A tryptophan on one of the target's helices, with a proline on one side and a second tryptophan on the other, is the landmark of this site. The target is a DUF4287 domain-containing protein from the Terrabacteria group, possibly just one domain of it, and the binder is a 94-residue minibinder.

Target sequence: MAKSKAGSRSIKEETVKAKTGKGWDEWFSILDQWDVKEQGHTKTAAYLRSQYALSPWWSQAVTARYEWEHGLKQAESD

Starting binder sequence: SKLKKWKALLKRLKKLGKKNEYVEIFATYLEELPEKKQEKLVPFLEKLIEKTKEYLAKIAAAKSKEEAEKEQDKLMDFFEKAMDALIASEEASQ

Modelled complex:
């Protein structure tokens, strides 16, 4: 199934790299090791803030994008 | 109650966010807040919705893709600053 919200995912690779120092692929590799599904949204965002010094906004943005791209948010809603 | 109002306002923000990744990010954060914090933040959410509607109206009125992208960038900047301030304030009060 095409992700119905994937078409609204507009934050570009160059934007996240400029703002955070890493692109989407690199953030996803980091979060693959974190086990976002088990930890949940809030602990994941806190992890990014504390261990990678991300701003509150970018911690939320990276977490949300990971969840949406990996089907975790749609499963949560469903 | 304040929690009932919060939930209604958050539902409004979520509807706005179905068309905008930045709005969806902010709404997700707000939904994950503890209920006691949600109750305290009703005025903040009211203001956030007003500003969000203003930015979305400018995006919808844009006459080119470049103009729409510029207005979207302004919305992102606003959300970055608003969320950073909110979270910093929450940490100071916890």
């Amino acid at each position: 199934m095409a992700k119905s919200k994937a078409g609204s995912r507009s934050i570009k690779e160059e934007t996240v790299k400029a703002k955070t120092g890493k692109g989407w692929d690199e953030w996803f590799s980091i979060l693959d090791q974190w086990d976002v599904k088990e930890q949940g949204h809030t602990k994941t965002a806190a992890y990014l803030r504390s261990q990678y010094a991300l701003s509150p906004w970018w911690s939320q943005a990276v977490t949300a994008r990971y969840e949406w791209e990996h089907g975790l948010k749609q499963a949560e809603s469903d | 109650s304040k929690l009932k109002k919060w939930k209604a306002l958050l539902k409004r923000l979520k509807k706005l966010g179905k068309k905008n990744e930045y709005v969806e990010i902010f709404a997700t954060y707000l939904e994950e807040l503890p209920e006691k914090k949600q109750e305290k933040l009703v005025p903040f959410l009211e203001k956030l919705i007003e500003k969000t509607k203003e930015y979305l109206a400018k995006i919808a009125a844009a006459k080119s893709k470049e103009e729409a992208e510029k207005e979207q960038d302004k919305l992102m900047d606003f959300f970055e600053k608003a969320m950073d301030a909110l979270i910093a304030s929450e940490e100071a009060s916890q």

That tryptophan is target W57, and the binder meets it with helices 2 and 4. Every structure and outcome here is computed from a predicted interface rather than measured. Each candidate makes substitutions in the working design, the best binder so far, and is compared with it.

## Candidate 1: E80T + I87V

On binder helix 4, E80 forms a salt bridge with target K19, hydrogen-bonds to W58 and rests on W57, while I87 lies against target P56. The variant looks like neither a better nor a worse binder in the prediction, and is set aside. T80 keeps only W57, and V87 still covers P56, suggesting that the glutamate's polar contacts are dispensable.

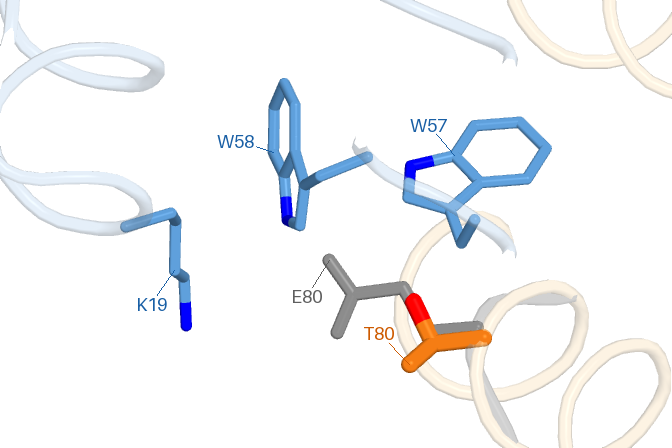
E80T near target K19, W57 and W58, with the old side chain gray, the new one orange and target residues blue. Dashes in these pictures mark polar contacts in a single prediction; a bond that most other predictions lack is treated as absent in the text.

## Candidate 2: Q72N + E91D

Also on helix 4, Q72 grazes target S10 and E91 pairs with target R49. The computed verdict is an equivalent binder, so the working design stands. Neither shortened side chain holds a steady contact. The lost salt bridge may be worth little, as is common where water competes for the charges.

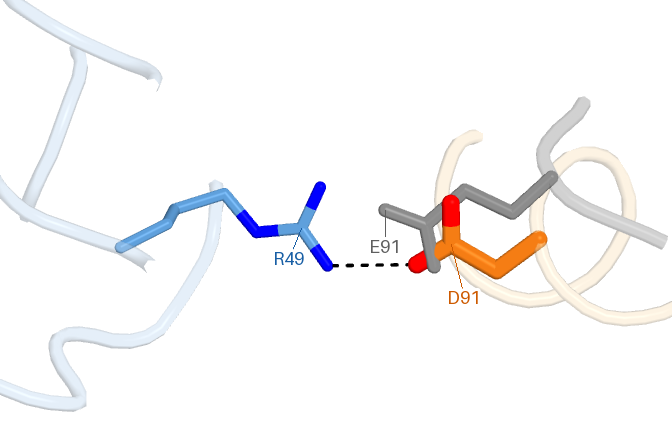
E91D beside target R49.

## Candidate 3: E21Q + D84L

E21, on helix 2, touches target R9, I11 and W68, hydrogen-bonds to the backbone of S10 and I11, and pairs with R65. Binder D84 sits on target P56. The predicted binding outlook is neutral, and neither substitution is kept. Q21 still hydrogen-bonds to target R65 and the I11 backbone, L84 stays on P56, and binder N20 picks up R9. An amide of the same length apparently does much of the glutamate's job.

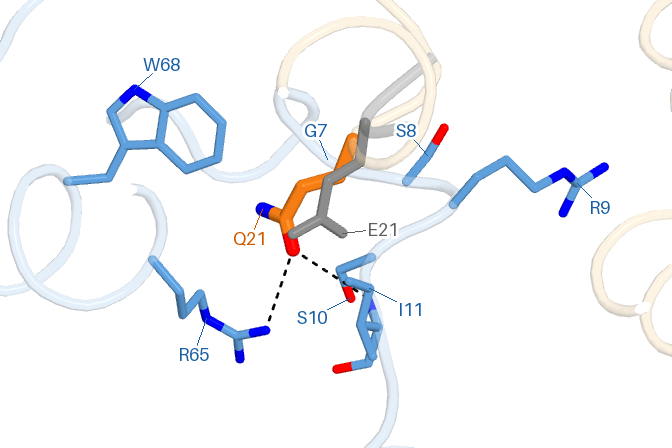
E21Q among target R9, S10, I11, R65 and W68.

## Candidate 4: E24D + M83K

E24 on helix 2 leans on target W68, and M83 on helix 4 fits against target P56, W57 and Q60. The pair pushes predicted binding sharply downward and is dropped. No reliable pose emerges, so there are no new contacts to read. Burying a lysine's charge against proline and indole rings is a plausible cause, though D24 could contribute.

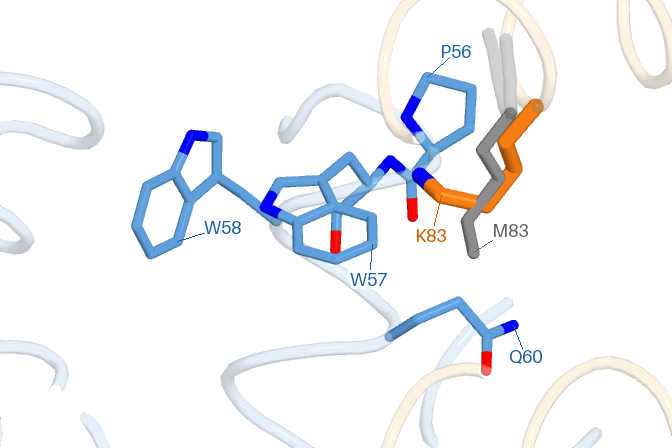
M83K laid onto the earlier pose, with target P56, W57, W58 and Q60.

## Candidate 5: E80D + M83R

These replace binder E80, which contacts target K19, W57 and W58, and the same methionine over P56, W57 and Q60. All told, the variant is predicted to bind far more weakly, and is discarded. Again the model cannot place the binder with confidence. Since position 80 accepted threonine, suspicion falls on the positive charge at 83.

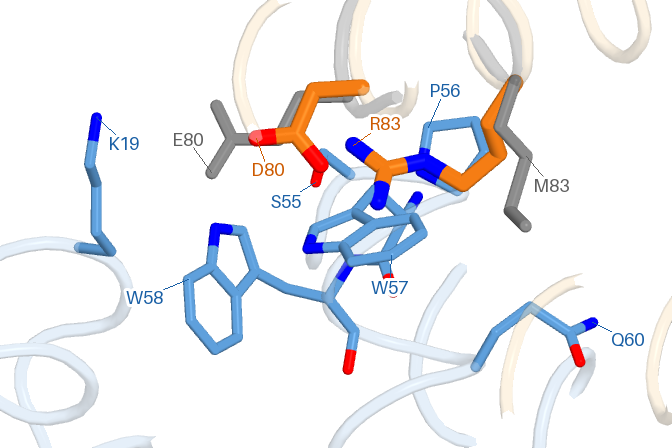
M83R and E80D laid onto the earlier pose, near target K19, P56, W57, W58 and Q60.

## Candidate 6: I25Y + F26Y

On helix 2, I25 nestles among target W57, Q60, A61 and W68, and F26 touches W57. The modelled variant looks like a worse binder and is not kept. The pose shifts: Y25 contacts target S8, I11, W57 and A61, Y26 only brushes W57, and binder E21 loses its hydrogen bonds to the target backbone. A ring at 25 may be too bulky for the original fit.

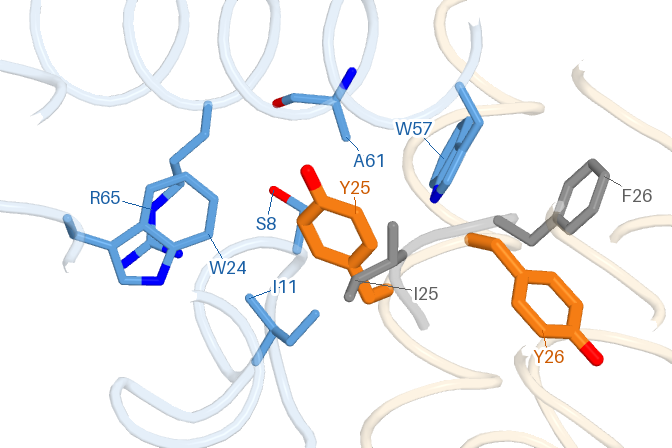
I25Y and F26Y, with the old binder laid onto the new pose, near target S8, I11, W57 and A61.

## Candidate 7: E24A + A68G

Binder E24 lies on target W68, whereas binder A68, on helix 4, has no lasting contact. The computed verdict is an improved binder, and this becomes the working design. A24 still touches the tryptophan, and G68 stays clear of the target. Binder K18 gains target E76, binder Q72 gains R9, and binder E21 trades packing on R9 for S10, losing its hydrogen bond to the S10 backbone. A methyl may suit the indole better than a carboxylate does, but the substitutions are not tested separately.

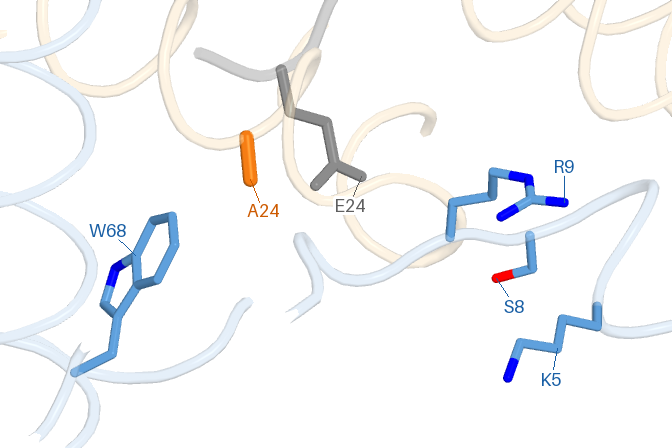
E24A near target S8, R9 and W68.

## Candidate 8: K19E + M83I

Binder K19, in the loop before helix 2, makes a backbone hydrogen bond to target S8, and M83 covers target P56, W57 and Q60. The predicted outlook is neutral, leaving the working design unchanged. E19 only skims target S8 and R9, while I83 keeps P56 and W57. Set beside lysine and arginine, isoleucine suggests that nonpolar character at 83 matters more than exact shape.

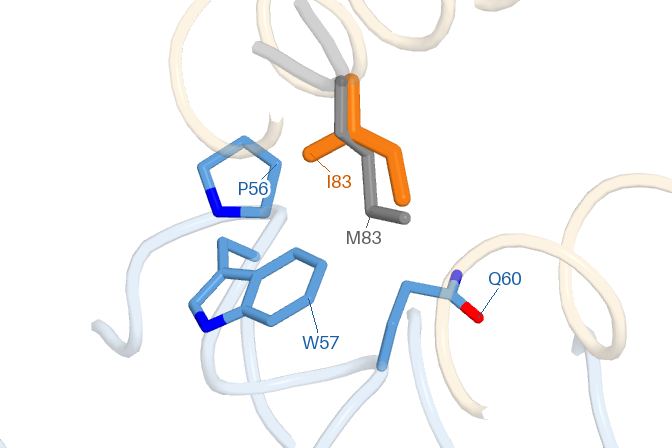
M83I against target P56, W57 and Q60.

## Candidate 9: E21D + Y29M + Q72K

Binder E21 now contacts target R9 through I11, rests on W68 and pairs with R65. Y29 on helix 2 touches target Q60, and Q72 touches target R9. Together the substitutions push predicted binding downward, and are dropped. D21 holds the target loop but pairs with R9, giving up R65 and W68. M29 keeps Q60, and K72 loses contact. Aspartate may be too short to span loop and helix, and the lysine may be repelled by R9.

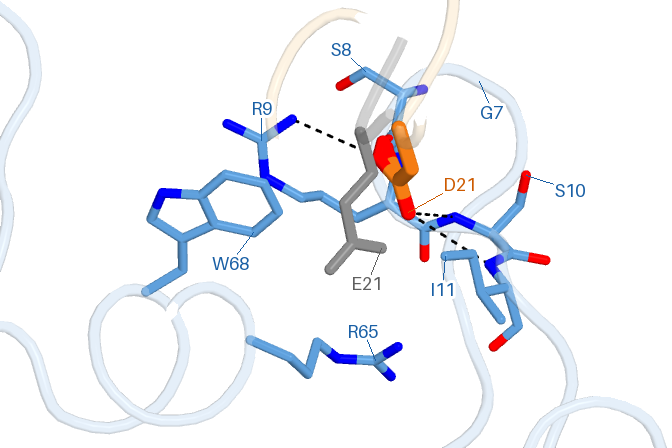
E21D among target R9, S10, I11, R65 and W68.

## Candidate 10: F79I + I87K

On helix 4, F79 meets target W57 and I87 meets target P56. All told, this variant is expected to bind much more weakly, and goes no further. Both contacts persist, but K87 brings its positive charge close to target R49, and binder D84 leaves P56. Repulsion is a likely contributor, and losing the aromatic ring beside W57 may be another.

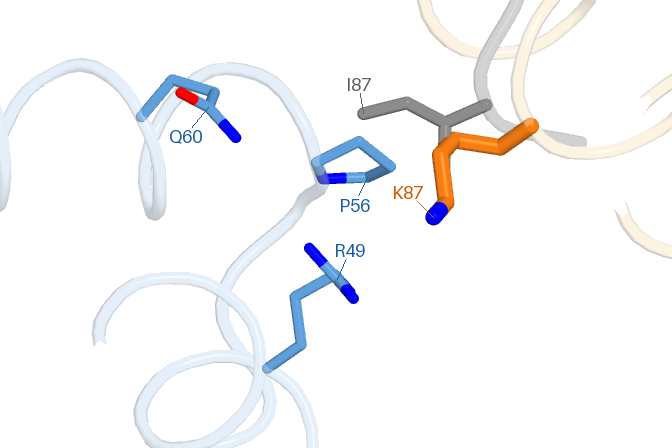
I87K near target R49, P56 and Q60.

## Candidate 11: I25W + E91W

Binder I25 occupies the space among target W57, Q60, A61 and W68, while E91 now hardly reaches target R49. The variant looks like a far worse binder in the calculation and is discarded. It has no trustworthy pose. As with tyrosine, crowding at 25 is the natural inference, though W91 cannot be cleared.

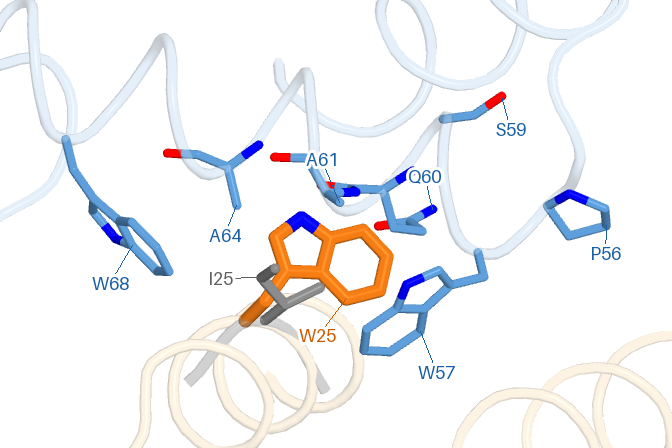
I25W laid onto the earlier pose, among target W57, Q60, A61, A64 and W68.

## Candidate 12: I25T + M76E

The same isoleucine, set against target W57, Q60, A61 and W68, is replaced along with helix 4's M76, which now just brushes target K19. The computed verdict is an improved binder, and both substitutions enter the working design. T25 keeps all its partners except W68, binder E76 makes no stable contact, and binder D84 gains a hydrogen bond to the target W57 backbone. A smaller branched residue may let the helices seat better, though the credit cannot be divided.

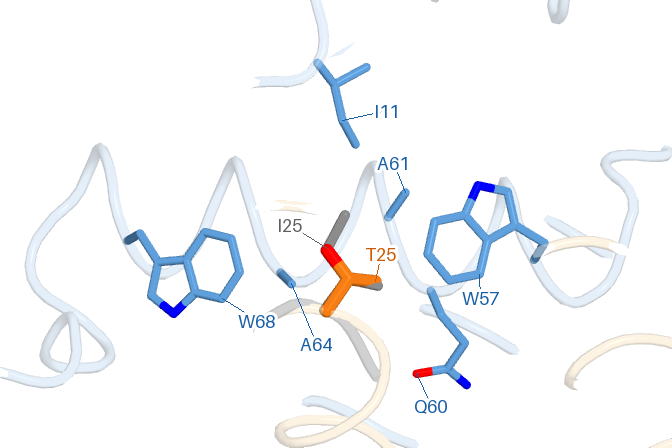
I25T among target W57, Q60, A61 and W68.

## Candidate 13: K18L + T25W + E80K

K18, on helix 1, lies along target E76, S77 and D78, forming a salt bridge with the last. Binder T25 touches target W57, Q60 and A61, and E80 touches W57. The predicted outlook is strongly negative, so nothing carries forward. No convincing pose is found. Tryptophan at 25 is again suspect, but the variant also removes a charge partner for target D78 and reverses the charge at 80.

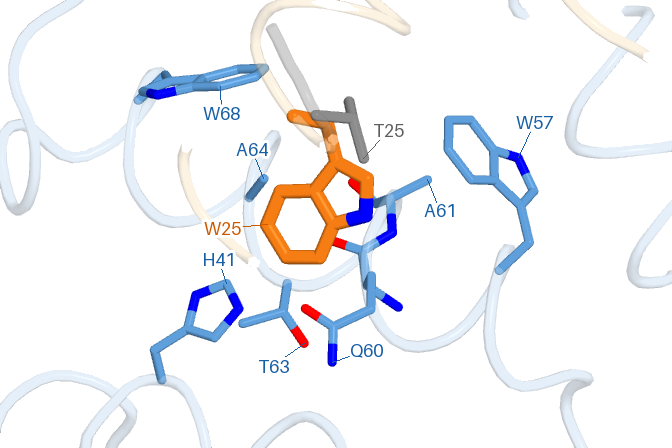
T25W laid onto the earlier pose, among target W57, Q60, A61, A64 and W68.

## Candidate 14: K14R + Y22F

K14 on helix 1 rests against target E76, and Y22 on helix 2 against target I11 and W57. The pair pushes predicted binding steeply downward and is set aside. R14 merely grazes target Q74, while F22 keeps the tyrosine's partners and adds W58. These modest contact changes do not explain so large a drop.

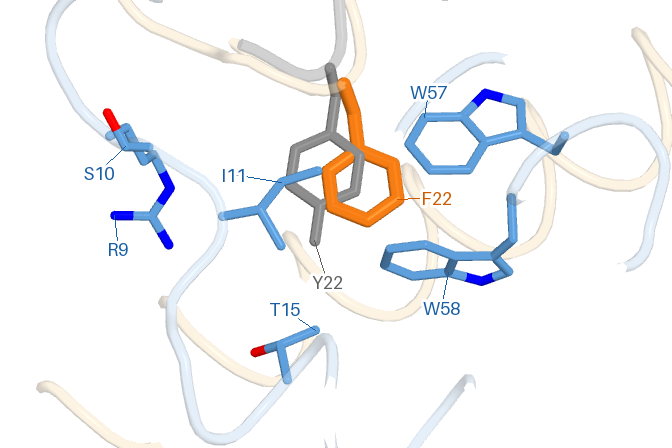
Y22F near target I11, W57 and W58.

## Candidate 15: E32K + I87V

E32 on helix 2 touches target H41 and pairs with K73, and I87 sits on target P56. All told, the variant is predicted to bind no differently, and the working design stays. K32 keeps H41 without the salt bridge, V87 keeps P56, and binder F26 gains W57. This charge pair, too, seems expendable.

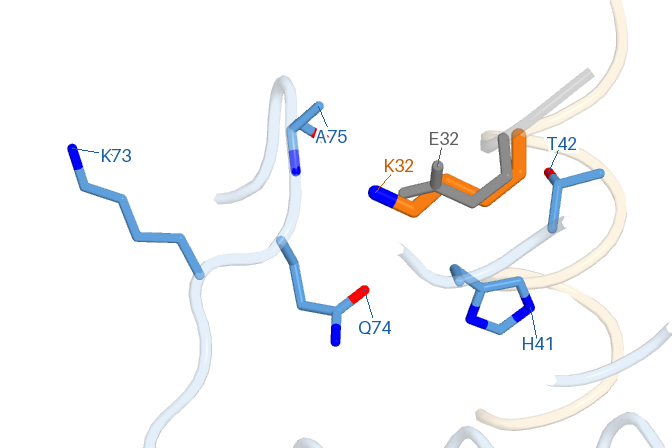
E32K near target H41 and K73.

## Candidate 16: T28I + E69D + I87T

T28 on helix 2 contacts target A64 and K73. On helix 4, E69 scarcely reaches target R9, and I87 covers target P56. The modelled variant looks like a better binder and becomes the working design. I28 lies against target H41, W68 and K73, D69 forms a salt bridge with R9, and T87 stays on P56. Binder K18 also gains a hydrogen bond to the target D78 backbone. Added nonpolar packing and the new charge pair could both help, but neither is isolated.

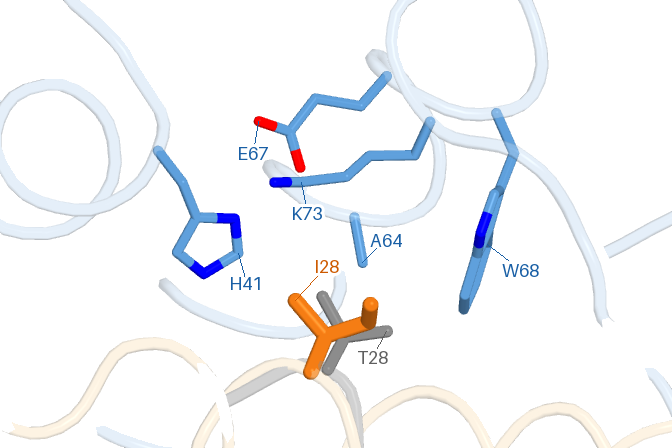
T28I among target H41, A64, W68 and K73.

## The resulting design

The best design overall carries E24A + I25T + T28I + A68G + E69D + M76E + I87T. Its predicted binding is far better than the starting design's, and its interface is modelled with confidence.

Final binder sequence: SKLKKWKALLKRLKKLGKKNEYVATFAIYLEELPEKKQEKLVPFLEKLIEKTKEYLAKIAAAKSKEEGDKEQDKLEDFFEKAMDALTASEEASQ

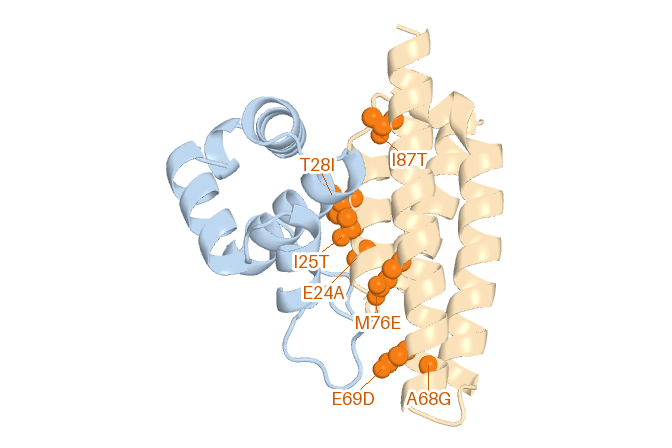
The final complex, with the target pale blue, the binder pale orange and side chains that differ from the start as orange spheres.

## What the target wants

The predictions favor a mostly nonpolar cradle around target P56 and W57, with binder Y22 and F79 retained, methionine or isoleucine at 83, and an uncharged branched residue at 87. Along helix 2, they favor a compact side chain at 25, with alanine at 24 and isoleucine at 28 against target W68. Binder position 21 appears to need the reach of glutamate or glutamine to link the target's I11 backbone with R65.

Around the edge, the favored design keeps K14 and K18 beside target E76 and D78, and places D69 by target R9, while the salt bridges from binder positions 32, 80 and 91 seem optional. The models argue against aromatic rings at 25 and positive charge at 83 or 87. Because substitutions always come in groups, each of these preferences remains an inference.